A tyrosine on the C-terminal helix of *Caenorhabditis elegans* profilin-1 offered both an aromatic face and a hydroxyl group to the nanobody designed against this protein. Every effect on binding described here, like every structure, was predicted by computation rather than measured.

Target sequence: MSGWNAYIDTMTAAAPSIKRCAIVGAADGSVWARTEADNVFKASEEELKTFVALFNDVTQVPAKGADIEGVHYVVPRTEESLIFGKKENTGFFAVKTKSAVLIAVYEGPNEVAAQVRKAVESMQTYLNNAGY

Starting nanobody: EVQLVESGGGVVQPGGSLRLSCAASGFIFSKISMYWYRQAAGIERELIASIKKNGSTKYVDSVKGRFTISRDNSENTMYLQMNSLRAEDTGLYYCAKKLLDLDDIPDTVENMDYWGQGTLVTVSS

Co-folded model of the target and the binder:
């Protein structure tokens, strides 16, 4: 748990528009680390289990959207290991690694989304290379 | 958008001093390690000093005791105080950062994701 918190801190430092984020187990949605304190990532175990299962077939996600922290997002696009969700001036990027799903919830315009995606995908690559 | 802007370069006599600044934006400066590199003509960029987010510093041997790296987190600015300058200190000075500040990513040119445009330091008699 505490070792995984360093990755949370690294992503939020790299992209300040990330307001909340988490690293969860890809198999079951169990929380390995998340933003805490004033920016608590508030998703239930049940919600996270459902969320990570979306990666079993990302092609079906745009039709139904995705729920995180009790918020419903439109999913305009997915890739094999990436789900992008959007709601008004907020959104999320979620990426899957070998063992985990990284979720970053951000606020801001489209330029911000690109910065968030870059940080999240760089961490995805790093964790995959490290065997996770 | 990440931006790094160096300033403070110029022409000085041997034995003189300069203070370089690197103004940073687009990330949480206080939580990111920062780096000074320099490039002399015909030579690849070399790391000369680093300052970790916790304030700890490292220097290449050729500048130890003469250069001091520092940061002001309230101004989002890193500094390089250069004293006792020598002709071999002539070069273009860059500030740099990694996208992800992870300890097991080496501090090499290839792993620096963001660079400033550089500020020229010329030490000549």
């Amino acid at each position: 748990m505490s070792g995984w918190n360093a990755y949370i801190d690294t992503m939020t430092a790299a992209a300040p528009s990330i307001k909340r984020c988490a690293i969860v187990g890809a198999a079951d949605g169990s929380v390995w680390a998340r933003t805490e304190a004033d920016n608590v990532f508030k998703a239930s175990e049940e919600e996270l289990k459902t969320f990570v299962a979306l990666f079993n077939d990302v092609t079906q996600v745009p039709a139904k959207g995705a729920d995180i922290e009790g918020v419903h997002y439109v999913v305009p696009r997915t890739e094999e290991s990436l789900i992008f969700g959007k709601k008004e001036n907020t959104g999320f990027f979620a990426v899957k690694t070998k063992s985990a799903v990284l979720i970053a919830v951000y606020e801001g315009p489209n330029e911000v989304a690109a910065q968030v995606r870059k940080a999240v995908e760089s961490m995805q690559t790093y964790l995959n290379n490290a065997g996770y | 958008e990440v931006q790094l802007v160096e300033s403070g370069g110029g022409v000085v006599q041997p034995g003189g001093s300069l203070r370089l600044s690197c103004a940073a934006s687009g990330f949480i400066f206080s939580k990111i390690s920062m780096y000074w590199y320099r490039q002399a003509a015909g030579i690849e960029r070399e790391l000369i000093a680093s300052i970790k987010k916790n304030g700890s510093t490292k220097y290449v041997d050729s500048v130890k005791g003469r250069f001091t790296i520092s940061r002001d987190n309230s101004e989002n600015t890193m500094y390089l105080q250069m004293n006792s300058l020598r002709a071999e200190d002539t070069g273009l000075y860059y500030c740099a950062k990694k996208l992800l500040d992870l300890d097991d990513i080496p501090d090499t040119v290839e792993n620096m994701d963001y660079w400033g445009q550089g500020t020229l330091v010329t030490v000549s008699s």

Residues were numbered sequentially along each chain, without an antibody numbering scheme. The tyrosine, Tyr126, shared its helix with Gln115, Lys118, Ala119, Ser122 and Met123. A neighbouring target helix supplied Tyr7, Thr10, Met11, Ala13 and Ala14, followed by Pro16 in a loop.

In the starting binder's CDR1, Ile28, Lys31 and Ile32 gathered around target Ala13, to which Ile28 made a main-chain hydrogen bond. In CDR3, Leu99 rested against target Lys118, while Leu100 and Leu102 bridged the helices. The binder's Asp104 and Ile105 both lay against Tyr126, and the aspartate also hydrogen-bonded to it.

The first trial, K98R/L102F, made predicted binding slightly stronger. Binder Leu102 had touched target Tyr7, Thr10, Met123 and Tyr126, whereas the phenylalanine settled against Met123 and Tyr126, and nearby Leu100 gained contact with target Ala119. Binder position 98 had no lasting contact as lysine or arginine. Methionine and tyrosine are good partners for an aromatic ring, which may explain the gain, although the swaps were not separated. Both entered the parent sequence, the best design so far and the basis for further trials.

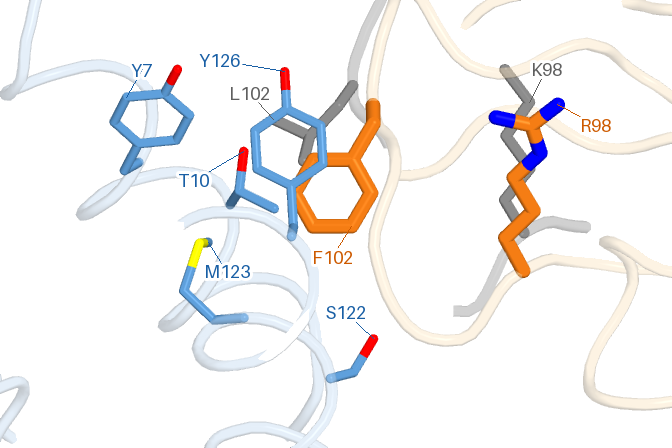
L102F and K98R, with old side chains in gray, new ones in orange, and target Tyr7, Thr10, Ser122, Met123 and Tyr126 in blue. Throughout, dashed lines are the polar contacts of just the one model drawn; the text counts only contacts that most of the models share.

With G26P/I105M, predicted binding was weaker. The backbone of binder Gly26, in CDR1, had hydrogen-bonded to target Gln115; proline lost that bond and only grazed target Pro16. In CDR3, methionine scarcely reached the Tyr126 ring against which Ile105 had rested. Either proline's constrained backbone or the looser packing could have been responsible.

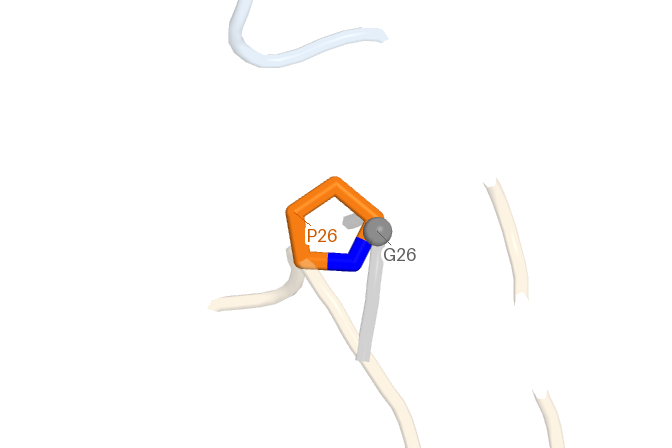
G26P, with no target residue near enough to draw.

G26I/L100T/F102D left predicted binding far weaker. In the parent sequence, Leu100 had contacted target Thr10, Met11, Ala119, Ser122 and Met123, with Phe102 alongside. The variant could not be placed reliably, so its contacts were unknown. A small polar group and a carboxylate probably suited this largely nonpolar surface poorly, though replacing binder Gly26 may also have mattered.

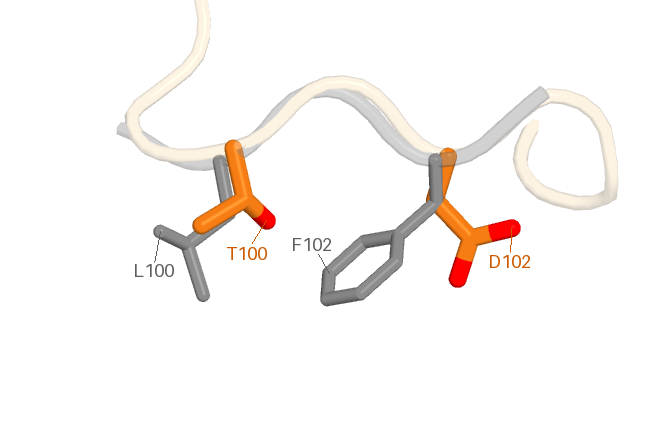
L100T and F102D, with the old binder superimposed on the new pose and no target residue in drawing range.

Predicted binding was also far weaker for L100K/F102W, again without a dependable model of the complex. Lysine brought a charge to the binder position that had touched target Met11 and Met123, and burying a charge without a partner is costly. Tryptophan may also have been too bulky for the space beside target Tyr126.

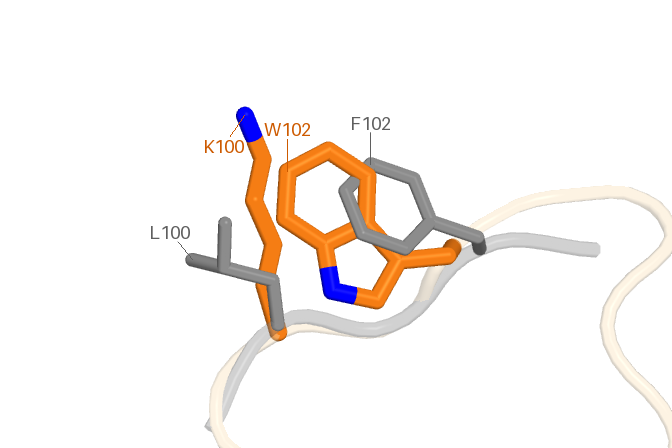
L100K and F102W, with the old binder overlaid on the new pose and no target residue near enough to show.

The trial of I32F/K53R/L100F gave stronger predicted binding. Binder Ile32 had only brushed target Ala13, but Phe32 lay against both Ala13 and Ala14. Phe100 kept the leucine's partners and added Ala14, which the binder's Phe27 now reached too, while its Leu99 lost target Ala119. Position 53, in CDR2, made no persistent contact before or after. Alanines leave room on a helix surface, and the larger rings plausibly filled it. All three swaps were carried forward.

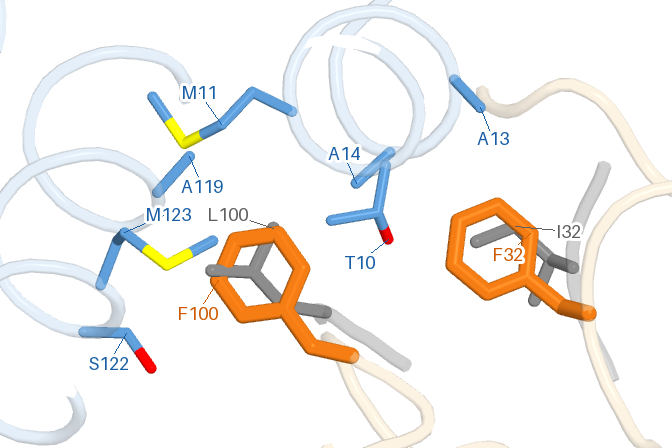
L100F and I32F with target Thr10, Met11, Ala13, Ala14, Ala119, Ser122 and Met123.

N54D/T57G left predicted binding essentially unchanged. Neither CDR2 position engaged the target steadily in either form, which probably explains why a new charge and a lost side chain mattered so little. The swaps were not kept.

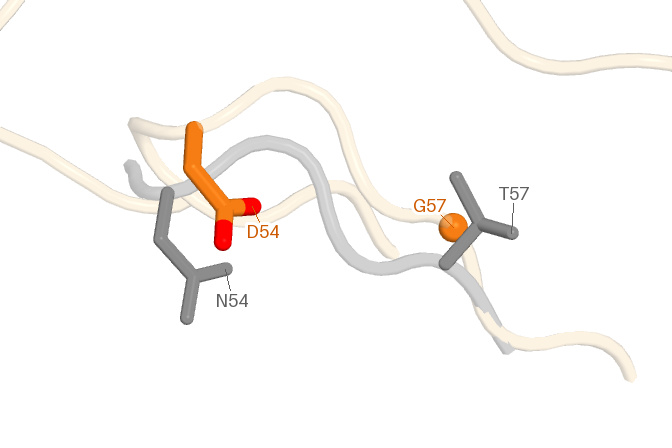
N54D and T57G, with no target residue in drawing range.

Nor did T57G/D107E appreciably alter predicted binding. Binder residue 107 belonged to CDR3 but, like residue 57, held no stable contact before or after the swap. The parent sequence stood.

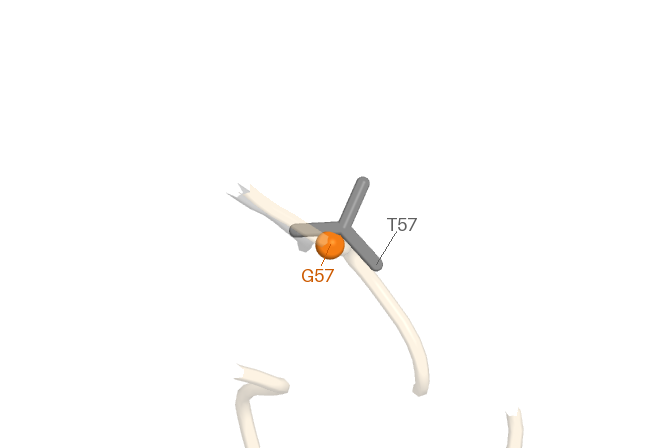
T57G, with no target residue close enough to appear.

After D103S/D104F, predicted binding was far weaker. Binder Asp104 had both packed against and hydrogen-bonded to target Tyr126; phenylalanine did neither and merely skimmed target Tyr7. Binder Leu99 also left target Lys118, and new contacts, including one between binder Phe100 and Tyr126, did not compensate. Loss of the tyrosine's polar partner was the likeliest cause, although position 103, itself without steady contact, could have affected the loop's shape.

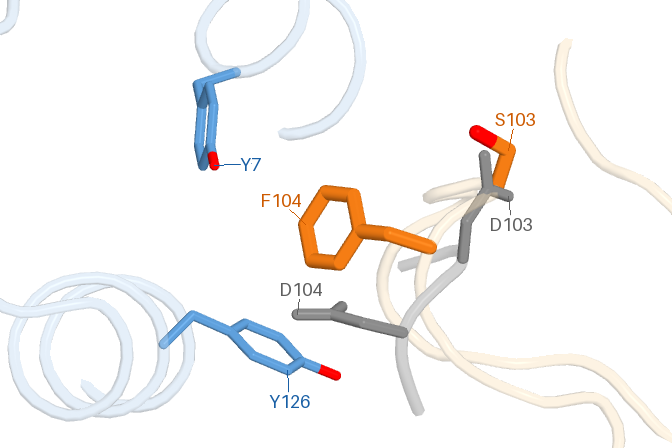
D104F and D103S with target Tyr7 and Tyr126.

F100S/F102Q likewise made predicted binding much weaker. Binder Phe100 had spanned the helices, and Phe102 had lain against target Tyr7, Met123 and Tyr126. With serine and glutamine in their places, no credible binding arrangement emerged, consistent with these rings forming the hydrophobic core of the interface.

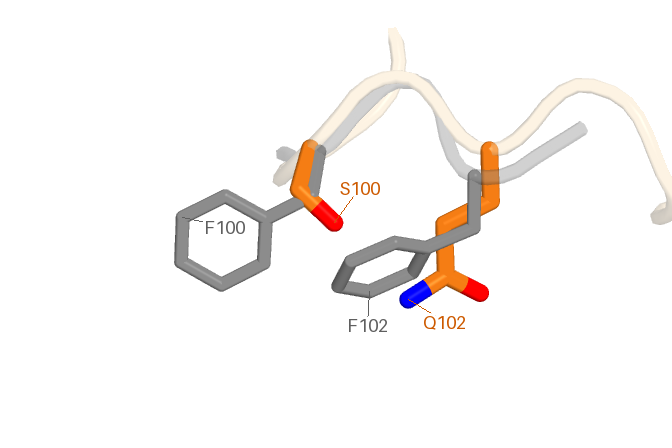
F100S and F102Q, with the old binder laid over the new pose and no target residue near enough to draw.

For F32L/D104Y/Y114W, predicted binding was far weaker. The swaps removed the binder's ring over target Ala13 and Ala14, replaced the aspartate bonded to target Tyr126, and enlarged a CDR3 residue that had lightly touched target Lys118. The modelled complex was too uncertain to show which change mattered most.

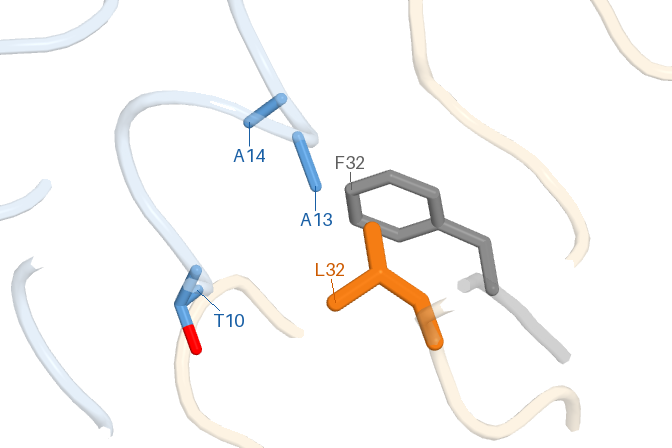
F32L with target Thr10, Ala13 and Ala14.

N54D/F100L resulted in weaker predicted binding. Leucine still met target Thr10, Met11, Ser122 and Met123 but fell short of Ala14 and Ala119, and binder Phe27 also lost Ala14. Because N54D made no steady contact and had been tolerated earlier, the result pointed to position 100, where a ring seemed better able to reach the small residues of both helices.

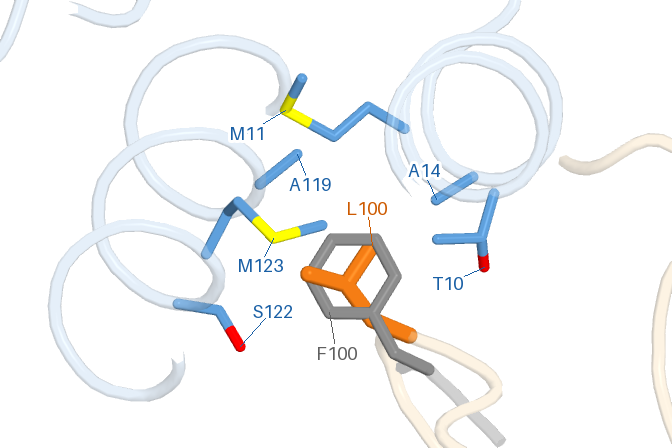
F100L with target Thr10, Met11, Ala14, Ala119, Ser122 and Met123.

Predicted binding stayed about the same with G26Y/I28V. Binder Tyr26, like the glycine, made only glancing contact with target Ala14, Pro16 and Gln115. Val28 preserved both the packing and the main-chain hydrogen bond at target Ala13, as a similar branched residue might. A new salt bridge between binder Glu1 and target Lys118 brought no evident net benefit, and the parent sequence was retained.

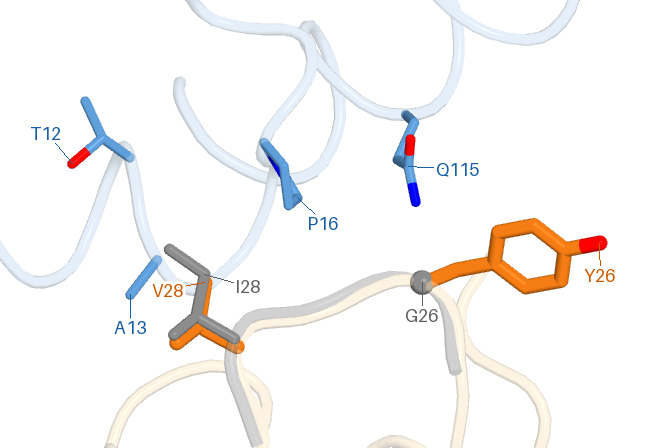
I28V and G26Y with target Thr12, Ala13, Pro16 and Gln115.

F27Y/F102L weakened predicted binding. Binder Tyr27 kept the contact with target Ala14, but Leu102 gave up target Met123 for Ala6 and Thr10 while retaining Tyr7 and Tyr126. The binder's Asp104 no longer packed against Tyr126, nor its Leu99 against Lys118, although its Lys31 and Arg53 formed salt bridges with target Asp9. Contact seemed to shift toward the N-terminal helix at the expense of the C-terminal one.

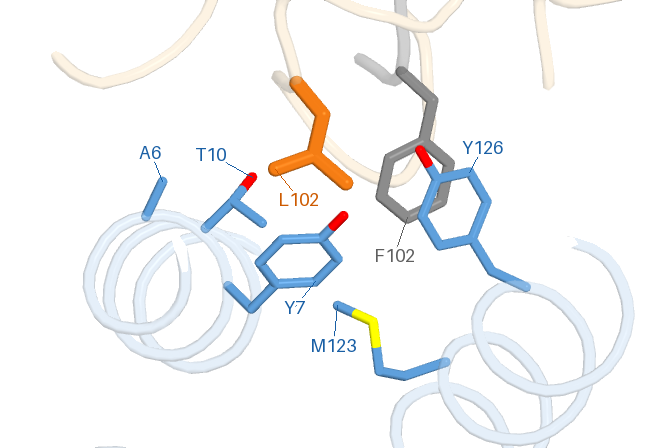
F102L with target Ala6, Tyr7, Thr10, Met123 and Tyr126.

Restoring both starting leucines, F100L/F102L, also gave weaker predicted binding. Binder position 100 lost target Ala14 and Ala119, and position 102 lost target Met123. The leucines still supported a defined complex, which suggested that nonpolar side chains sufficed to seat the loop while phenylalanines fitted it better.

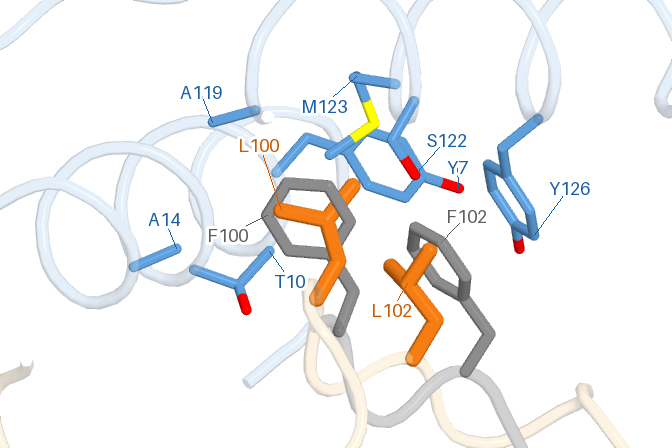
F100L and F102L with target Tyr7, Thr10, Ala14, Ala119, Ser122, Met123 and Tyr126.

D103P/D107E produced slightly stronger predicted binding. Neither CDR3 position had a lasting target contact before or after, so the contacts did not explain the gain. Proline may have stiffened the loop between binder Phe102 and Asp104, an idea compatible with the neutral earlier trial containing D107E. Both swaps joined the parent sequence.

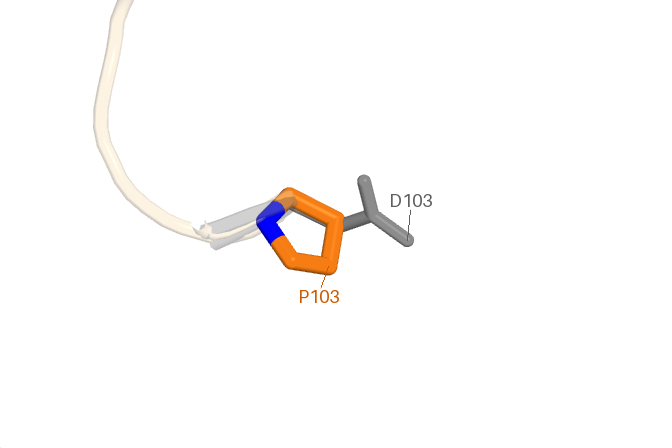
D103P, with no target residue close enough to show.

With D104L/Y114W, predicted binding became far weaker, and the binder had no trustworthy placement. A leucine side chain could not reproduce the aspartate's hydrogen bond to target Tyr126. However, tryptophan in place of binder Tyr114, which had just reached target Lys118, could also have been at fault.

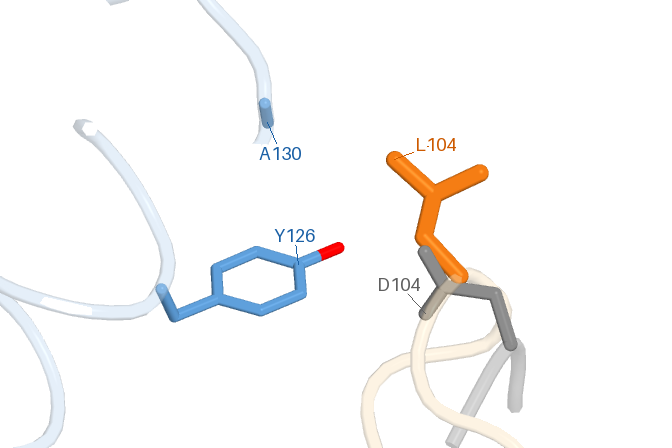
D104L with target Tyr126 and Ala130.

F32I/Y114W also left predicted binding far weaker, with no reliable complex to inspect. Binder Asp104 was intact this time, but the ring covering target Ala13 and Ala14 was gone. Since Ile32 had supported a defined interface in earlier designs, suspicion fell partly on Y114W, although it was not tested alone.

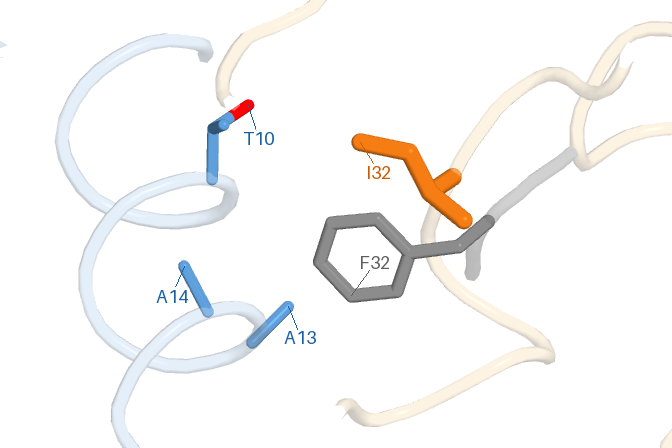
F32I with target Thr10, Ala13 and Ala14.

Predicted binding was much weaker for F32I/F102L. Binder Ile32 lost target Ala14 and hardly touched Ala13, while Leu102 again traded target Met123 for Ala6 and Thr10. The salt bridges to target Asp9 reappeared without offsetting these losses. The decline exceeded that for F27Y/F102L, suggesting that Phe32 made a contribution of its own.

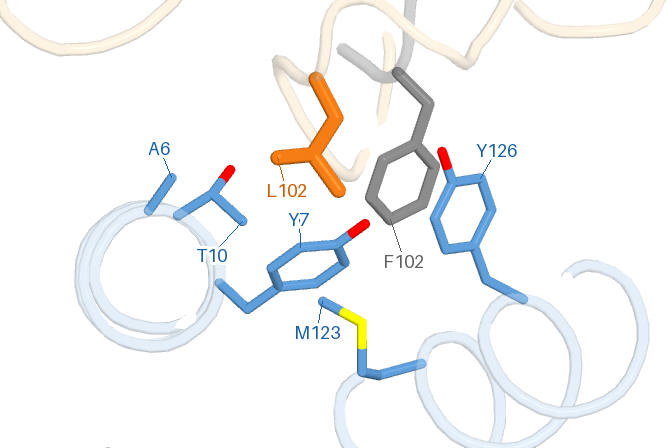
F102L with target Ala6, Tyr7, Thr10, Met123 and Tyr126.

I28Y/F102I made predicted binding far weaker and left the binder's position uncertain. Its Ile28 had fitted against target Ala13 and Pro16, where a bulky tyrosine might have disturbed the main-chain hydrogen bond. Isoleucine at 102 also lacked the flat face that had met target Tyr7, Met123 and Tyr126. The two effects could not be separated.

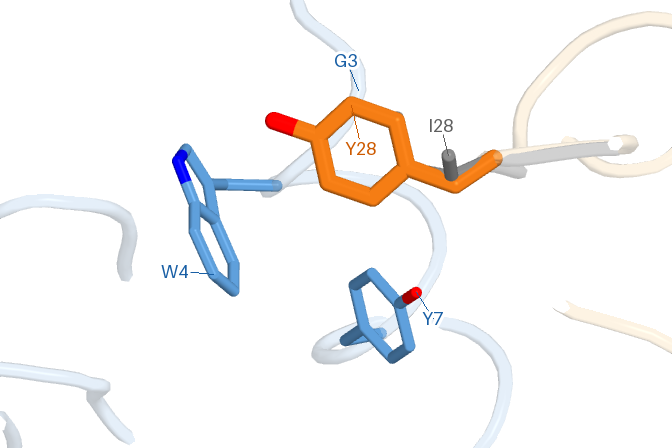
I28Y, with the old binder superimposed on the new pose, and target Gly3, Trp4 and Tyr7.

The best design overall carried I32F/K53R/K98R/L100F/L102F/D103P/D107E. Its predicted binding was far stronger than that of the starting nanobody, and its interface was modelled with confidence.

Final sequence: EVQLVESGGGVVQPGGSLRLSCAASGFIFSKFSMYWYRQAAGIERELIASIKRNGSTKYVDSVKGRFTISRDNSENTMYLQMNSLRAEDTGLYYCAKRLFDFPDIPETVENMDYWGQGTLVTVSS

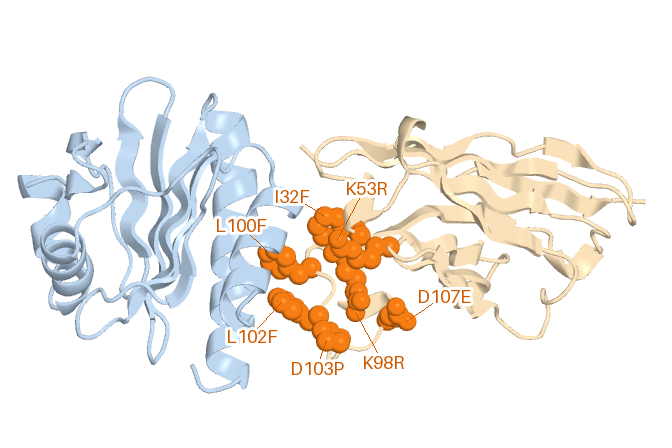
The whole final complex, with the target in pale blue, the binder in pale orange, and side chains that differ from the start as orange spheres.

The predictions favored a binder that laid aromatic rings across both target helices: Phe100 reaching from Met11 and Ala14 to Ala119 and Met123, Phe102 among Tyr7, Met123 and Tyr126, and Phe32 over Ala13 and Ala14. Around this core, they favored binder Asp104 as a hydrogen-bond partner for target Tyr126, with Ile105 packed alongside, and isoleucine or valine at binder position 28, whose backbone bonded to target Ala13. The binder's Phe27, Lys31 and Leu99 completed the contact surface, proline at 103 may have helped slightly, and positions 54, 57 and 107 tolerated the swaps tried.

The changes to avoid, all inferred from combined swaps, were polar or charged residues at binder positions 100 and 102, aliphatic replacements for the three core rings, and hydrophobic or aromatic residues at 104. Proline at 26, tyrosine at 28, methionine at 105 and tryptophan at 114 appeared only in designs with weaker predicted binding. In these models, added salt bridges at the rim did not make up for lost packing at the centre.